# Fitting a minibinder to a release factor domain

The target surface this binder covers is mostly helical, with arginines and lysines set among hydrophobic and acidic side chains. It belongs to a prokaryotic-type class I peptide chain release factor domain-containing protein from Candidatus Chisholmbacteria.

The target sequence: MDYDDELEEQEKRRRRKRARKHRPHVVTESSKHSRRNRIVALKRERVAEAKDSLKRHLGRFADIKTDQGKRQAQAYIQWVSSSLKKREPSVNLDDIHFQYSLSSKPGGQHVQKNRTSCKATHLPTMIGVRNEEERSSVQNKSNALKQLYERLVDHLRLWMIVSGGTQDRNTEEIVMEMLHESQ

The starting minibinder, 91 residues long: MKYDKEEKEQEQKIKEAQFKAYFTGDEKYDSEVIDLFLEYYKKFINSGYYNNPDFYQSMKDLLLDIAIIANEDAVDKLFDKMEEEKEKKKQ

Predicted starting complex, target first:
């Protein structure tokens, strides 16, 4: 049976468990053990996916043996630690690099002649977005910042998943381990 | 993403609320996450989006991440409320 709805299966198991608590039934230890193990396996799989995503991201960083790589790793560690403590992405505009270019979208001579496309890169994380939805570079900058913030939230969510719902007191150790494994 | 702007905005609200709830363990913040997710879930079960793989996948991913991060009592409460919404639809 492949309903491809494992979360609904988890819901069904929890509800059957509660129904049995109010109306005691004979429940085999093997059946309860199998369901609990499957739920644990699903959680472990998601944590592993989050870890792999972080490793792939860190694999794009400069070589940790260089001064540049050390500075980049330090900035990233500080950003993750600060953001987790604040419970939101720590965004400092001084850390964002803006680049303007000609838009790739059709839009007549104004779009072809004016540098309205905006790329915003958050330097501590190397996470960036490009926005060229509007005819104004000012509007595109605002849109890029909003999109960048959303990507930074998504990135920190990976850290929340890896931590299993508890604060991670060893961020530097984990980052350095992942850098070693990815480089 | 092939789902409406409104659903995407709700997804982002859930993610941001869950990030804040992560650090406190305060049931108040877990309750906020649950309420926001239930609004998202209601749209899923009441719409023709059962065959929308992006919406379906987003709902599954959010629920699993909540189950990892939120405390067990909050997760149990969420599943009870989801079953209540399914029963309302049957009636």
């Amino acid at each position: 049976m492949d309903y491809d709805d494992e979360l609904e299966e988890q819901e069904k198991r929890r509800r059957r468990k509660r129904a049995r608590k109010h109306r005691p039934h004979v429940v085999t230890e093997s059946s309860k053990h199998s369901r609990r193990n499957r739920i644990v396996a699903l959680k472990r799989e998601r944590v592993a996916e989050a870890k792999d995503s972080l490793k792939r991201h860190l694999g794009r960083f400069a070589d940790i043996k260089t001064d540049q790589g050390k500075r980049q790793a330090q900035a990233y560690i500080q950003w993750v630690s600060s953001s987790l403590k604040k419970r939101e992405p720590s965004v400092n505009l001084d850390d964002i690099h803006f680049q303007y270019s000609l838009s790739s979208k059709p839009g007549g001579q104004h779009v072809q002649k004016n540098r309205t496309s905006c790329k915003a890169t958050h330097l501590p994380t190397m996470i960036g977005v490009r926005n060229e939805e509007e005819r104004s570079s000012v509007q595109n900058k605002s849109n890029a910042l909003k999109q960048l913030y959303e990507r930074l939230v998504d990135h920190l969510r990976l850290w929340m998943i890896v931590s299993g719902g508890t604060q991670d007191r060893n961020t530097e150790e984990i980052v350095m381990e992942m850098l070693h494994e990815s480089q | 993403m092939k789902y409406d702007k409104e659903e995407k905005e709700q997804e982002q609200k859930i993610k941001e609320a869950q990030f804040k709830a992560y650090f406190t363990g305060d049931e108040k913040y877990d309750s906020e996450v649950i309420d926001l997710f239930l609004e998202y879930y209601k749209k899923f079960i009441n719409s023709g989006y059962y065959n929308n793989p992006d919406f379906y996948q987003s709902m599954k991913d959010l629920l699993l991440d909540i189950a990892i991060i939120a405390n067990e009592d909050a997760v149990d409460k969420l599943f009870d409320k989801m079953e209540e919404e399914k029963e309302k639809k049957k009636q």

Every structure and change in binding described here is a computed prediction, not a measurement.

## Phenylalanine in place of Tyr22

The binder's loop residue Tyr22 lies against the target's Met160, Gly165 and Thr166, hydrogen bonding to Ser163 and the Thr166 backbone. If only gains are worth paying for, does phenylalanine qualify?

It does: predicted binding rises sharply, making this the best design so far. The ring stays on target Met160 and Gly165 and reaches Gln167, while binder Glu72 gains a salt bridge to target Arg36. The site seems to value a nonpolar side chain above those hydrogen bonds.

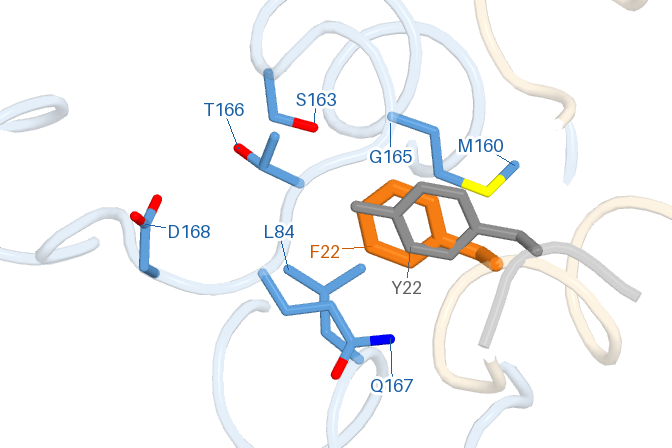
Phenylalanine (orange) in place of Tyr22 (gray), with target residues including Met160, Ser163 and Gly165 in blue. Dashes in these pictures mark polar contacts in a single prediction; the text goes by what most predictions agree on, which may be fewer bonds.

## Leucine in place of Ile69

Ile69, in binder helix 3, touches the target's Met160 and Ile161. Does leucine reduce affinity?

No, predicted affinity holds steady, and isoleucine stays. The binder shifts, but leucine meets the same two residues, suggesting that either hydrophobic shape serves.

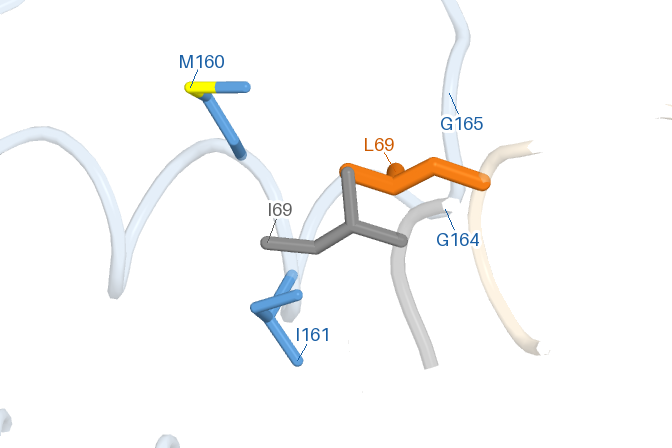
Leucine in place of Ile69, with target Met160 and Ile161.

## Tyrosine in place of Phe22, glutamate in place of Asp65

Binder Phe22 rests on target Met160, while Asp65, in binder helix 3, forms salt bridges with target Arg46 and Arg157. Does replacing both improve on the best design so far?

No, it is a large predicted step backward, with no reliable placement of the binder. Tyrosine undoes the earlier gain, and glutamate may fit poorly between the arginines, but this variant cannot separate their effects.

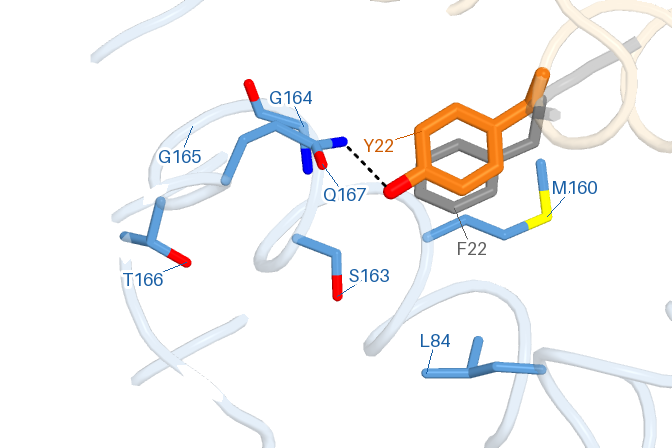
Tyrosine in place of Phe22, with target Met160, Ser163 and Thr166.

## Phenylalanine in place of Lys60

Lys60, in binder helix 3, only grazes the target's Asp4. How does phenylalanine affect the thermodynamic favorability of binding?

It is predicted to fall. The ring finds target Ala19, Arg23, Val26, Val27 and Leu42, but the binder moves and loses salt bridges from its Glu72 and Asp80. The new packing probably cannot repay that loss.

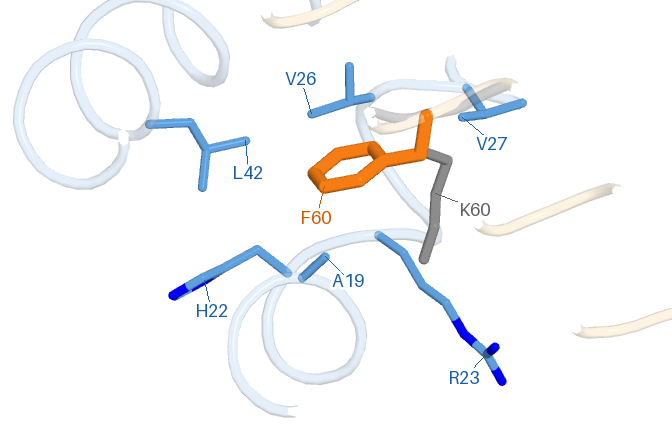
Phenylalanine in place of Lys60 near target Arg23, Val27 and Leu42, with the old binder overlaid on the new pose.

## Leucine in place of Asp76

Asp76, in binder helix 4, touches the target's Lys32 and pairs with its Arg35 and Arg36. Is leucine here good or bad for binding?

Very bad, by prediction, and no dependable complex emerges. Leucine cannot form salt bridges, so the likely cost is leaving this basic cluster short of an acidic partner.

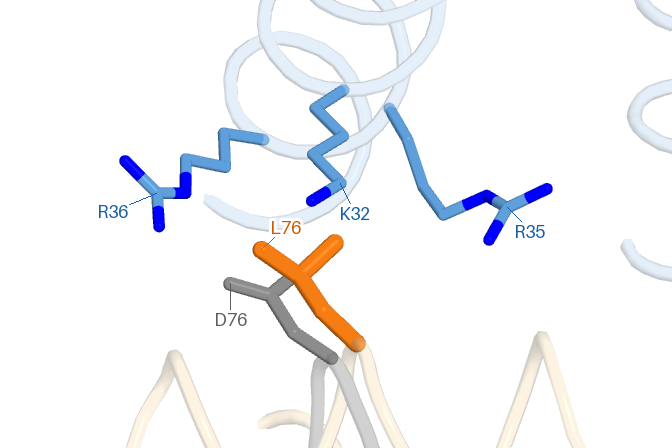
Leucine in place of Asp76, with target Lys32, Arg35 and Arg36.

## Lysine in place of Tyr56, valine in place of Phe79

Tyr56, in binder helix 3, has no lasting target contact, while Phe79, in helix 4, leans on target Arg35 and Ile39. Does this pair earn a place on a budget reserved for improvements?

It doesn't; predicted binding drops steeply. Lys56 finds no steady partner, and Val79 keeps target Arg35 but loses Ile39 as the binder shifts. Valine may be too small, though either replacement could be responsible.

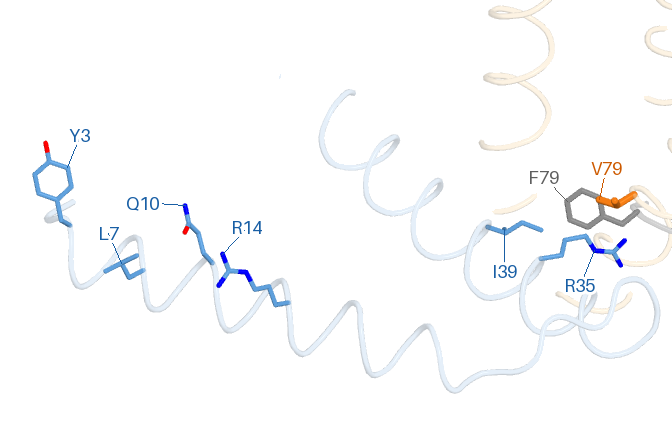
Valine in place of Phe79, with target residues including Arg35 and Ile39.

## Isoleucine in place of Leu63

Leu63, in binder helix 3, makes no consistent contact with the target. Does isoleucine lower affinity?

Yes, modelled affinity decreases. Isoleucine also lacks a partner, but the pose changes and binder Ile68 loses target Val47. The contacts offer no clear cause.

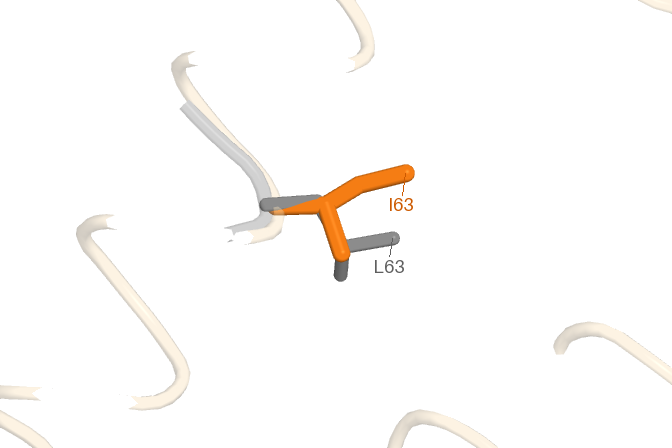
Isoleucine in place of Leu63, with the old binder overlaid on the new pose and no target residue close enough to draw.

## Threonine in place of Ile68

Ile68, in binder helix 3, nestles among the target's Lys43, Arg46, Val47 and Ile161. Is threonine an improvement?

No, it is a predicted step backward. Threonine only brushes those residues, and the binder shifts. A smaller, polar side chain probably fills this hydrophobic spot less well.

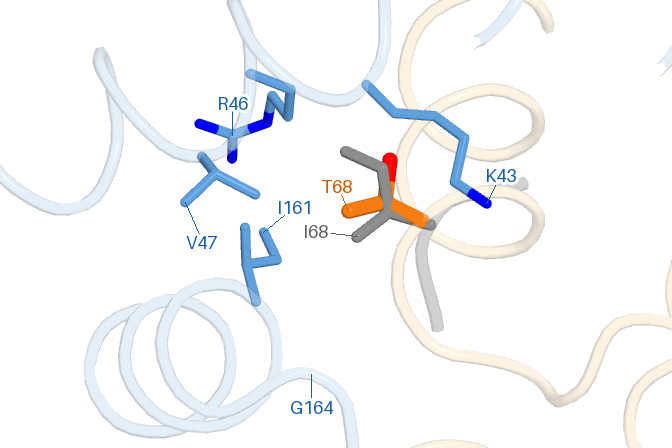
Threonine in place of Ile68, with target Lys43, Arg46, Val47 and Ile161.

## Tyrosine in place of Asp76

Binder Asp76 bridges the target's Arg35 and Arg36. What does tyrosine here do to the favorability of binding?

Computed favorability goes down. In a shifted pose, tyrosine merely skims target Lys17, binder Glu72 loses its salt bridge, and binder Phe79 leaves target Arg35 and Ile39. Removing the charge appears to unseat helix 4.

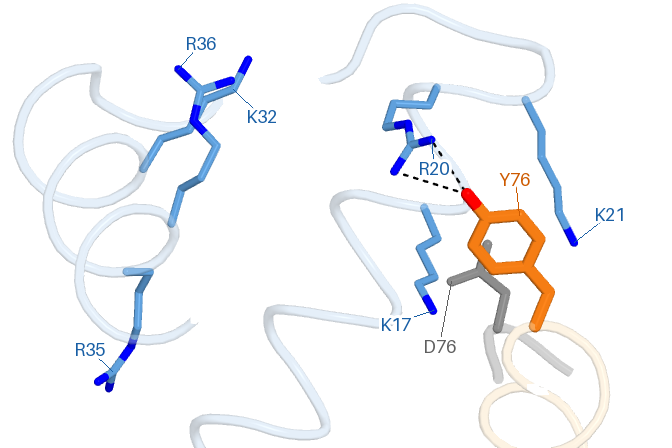
Tyrosine in place of Asp76, with target Lys17, Arg35 and Arg36.

## Valine in place of Glu72, asparagine in place of Asp76

Both of these acids in binder helix 4 pair with target Arg36, and Asp76 also holds target Arg35. Is replacing them good or bad for binding?

The prediction is very bad, leaving the binder's position uncertain. Lost charge pairing is a plausible cause, though neither replacement is tested alone.

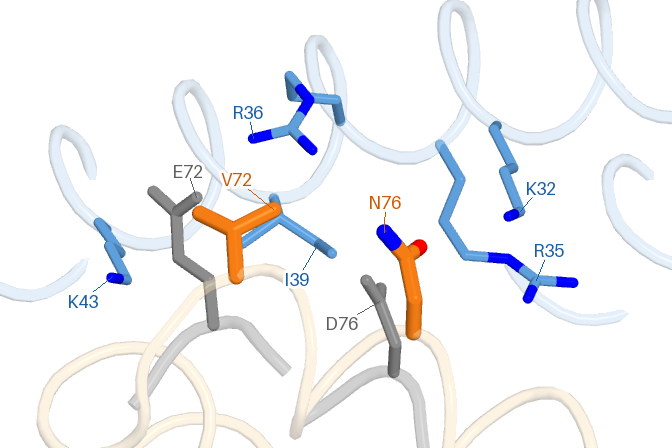
Valine in place of Glu72 and asparagine in place of Asp76, with target Arg35 and Arg36.

## Histidine in place of Lys86

Lys86, in binder helix 4, has no stable target partner in the best design so far. If only stronger binders make the cut, does histidine?

It doesn't; predicted binding falls. Histidine gains no steady contact, while the binder shifts and loses packing against target Lys43, Val47 and Gly165. Nothing in the local contacts explains why.

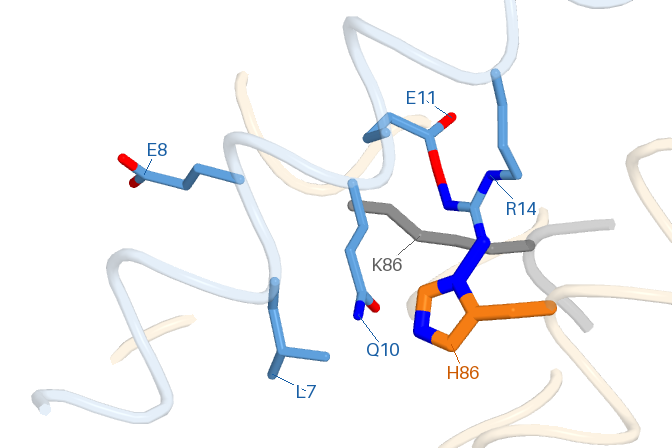
Histidine in place of Lys86, with target Leu7, Glu11 and Arg14.

## Asparagine in place of Asp65

Binder Asp65 touches the target's Ile161 and pairs with its Arg46 and Arg157. Does asparagine reduce affinity?

Yes, predicted affinity falls greatly, and no trustworthy pose remains. Asparagine is about the same size but neutral, which suggests that the charge matters.

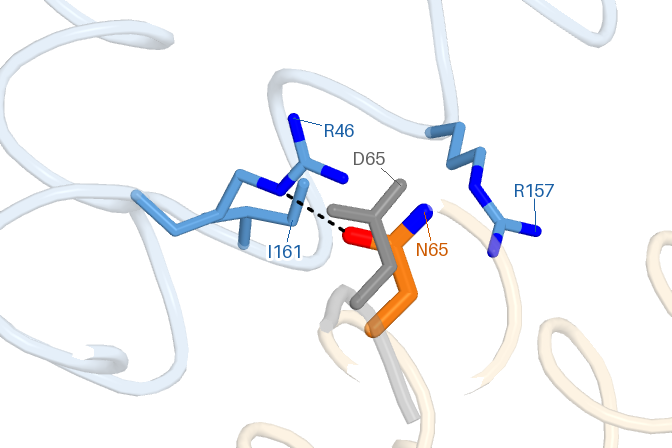
Asparagine in place of Asp65, with target Arg46, Arg157 and Ile161.

## Glutamate in place of Asp65

Binder Asp65 links arginines on two target helices, Arg46 and Arg157. Does glutamate, this time alone, improve on the best design so far?

No, it is a large predicted setback, without a convincing bound arrangement. Glutamate keeps the charge but adds a methylene group, so the site seems to need aspartate's short reach as well.

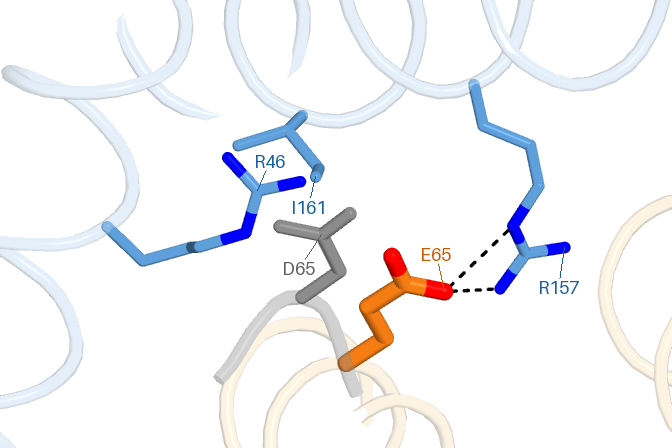
Glutamate in place of Asp65, with target Arg46, Arg157 and Ile161.

## Lysine in place of Gln57, phenylalanine in place of Leu63

Neither Gln57 nor Leu63, both in binder helix 3, steadily touches the target. How does replacing both affect the favorability of binding?

It is predicted to rise, and this becomes the best design so far. Binder Phe63 reaches target Ile39, while Lys57 has no regular partner. The pose shifts, pairing binder Asp61 with target Arg46 and giving up some contact with target Lys43. The added packing and salt bridge may explain the gain, but neither replacement can claim it alone.

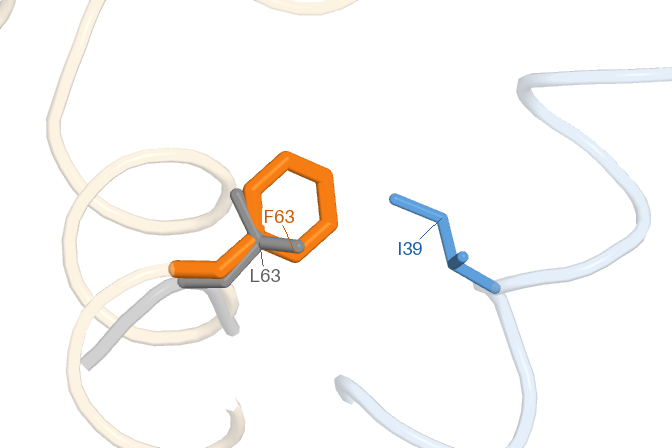
Phenylalanine in place of Leu63 beside target Ile39, with the old binder overlaid on the new pose.

## Arginine in place of Asp73

Asp73, in binder helix 4, has no persistent target contact. Is arginine good or bad for binding?

Very bad, as modelled. Arginine finds no partner either, and binder Phe19 slips off target Leu84 and Glu88. Reversing a charge on the helix that faces the target's basic cluster may cause repulsion, though no direct contact shows it.

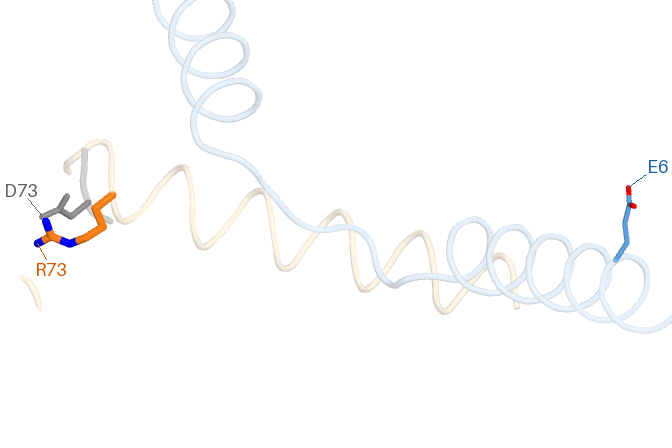
Arginine in place of Asp73, with target Glu6.

## Serine in place of Gln18, valine in place of Phe22

Gln18, in binder helix 1, hydrogen bonds to target Arg157, while binder Phe22 has no firm contact in the current pose. Does this variant qualify when only gains count?

It doesn't; predicted binding is flat, so neither replacement is kept. Serine preserves the hydrogen bond and valine touches target Met160, while binder Phe63 loses target Ile39. Gains and losses may simply cancel.

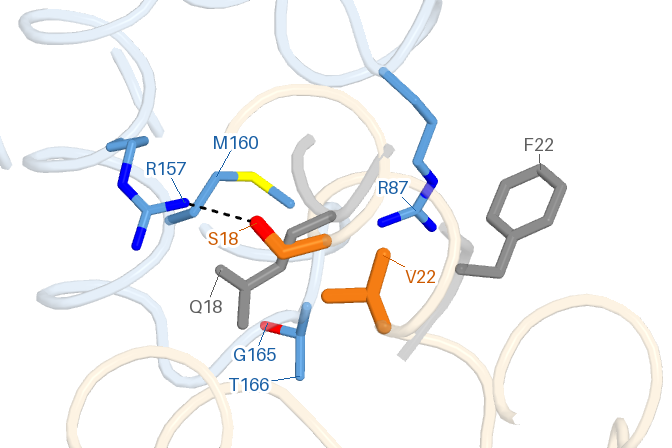
Serine in place of Gln18 and valine in place of Phe22 near target Arg157 and Met160, with the old binder overlaid on the new pose.

## Aspartate in place of Phe22

Binder Phe22 still lacks a steady partner, though it lay on target Met160 earlier. Does aspartate weaken affinity?

Yes, predicted affinity drops sharply, and the binder cannot be placed reliably. A charge is probably costly beside this nonpolar patch, which accommodates phenylalanine or valine.

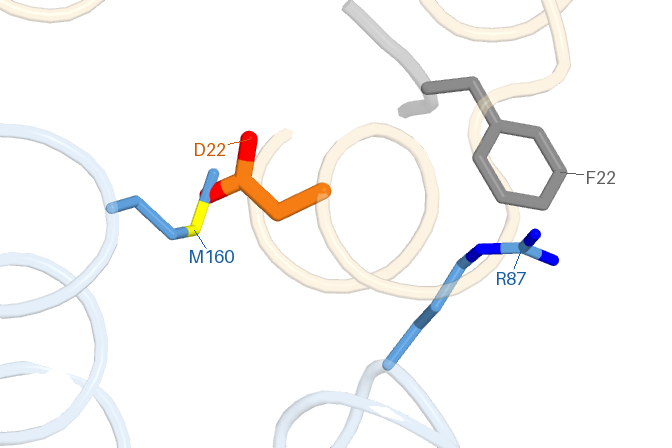
Aspartate in place of Phe22 near target Arg87 and Met160, with the variant overlaid on the earlier pose.

## Glutamate in place of Phe23

The binder's loop residue Phe23 currently has no sustained target contact. Is glutamate an improvement?

Yes, it is a predicted improvement, and it is kept. Glutamate only grazes target Arg87, but the binder resettles: its Phe19 reaches target Pro89, and its Phe22 gains packing on target Leu84 and a backbone hydrogen bond with Arg87. The benefit may come mostly through these neighbors.

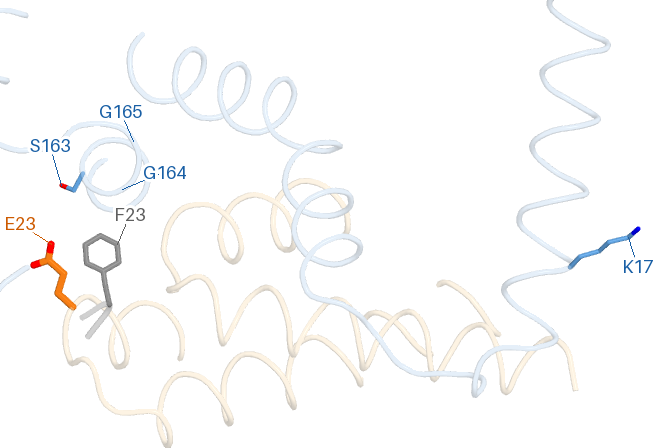
Glutamate in place of Phe23, with target Lys17, Ser163, Gly164 and Gly165.

## What this target wants from a binder

The best design overall carries phenylalanine in place of both Tyr22 and Leu63, glutamate in place of Phe23, and lysine in place of Gln57. It is predicted to bind far better than the start, with a confidently modelled interface.

Its sequence: MKYDKEEKEQEQKIKEAQFKAFETGDEKYDSEVIDLFLEYYKKFINSGYYNNPDFYKSMKDLFLDIAIIANEDAVDKLFDKMEEEKEKKKQ

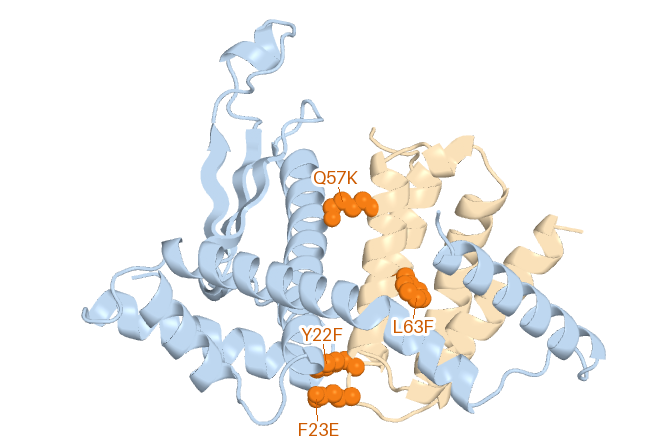
The final complex, with the target pale blue, the binder pale orange and side chains that differ from the start as orange spheres.

The predictions favor acids facing the target's arginines. Binder position 65 needs aspartate's charge and length between target Arg46 and Arg157. Position 76 favors aspartate against target Arg35 and Arg36, supported by the binder's Asp80 and Glu83.

They also favor hydrophobic packing around those salt bridges: binder Phe19 and a nonpolar residue at 22 by target Leu84 and Met160, isoleucine at 68 against target Val47 and Ile161, and isoleucine or leucine at 69. Binder Phe63 and Phe79 cover target Ile39, though the evidence for each ring comes from paired replacements.

The changes to avoid, by these predictions, are neutralizing the binder's Asp65 or Asp76, lengthening Asp65, placing aspartate at 22 or arginine at 73, making 68 small and polar, and adding packing at the expense of established salt bridges.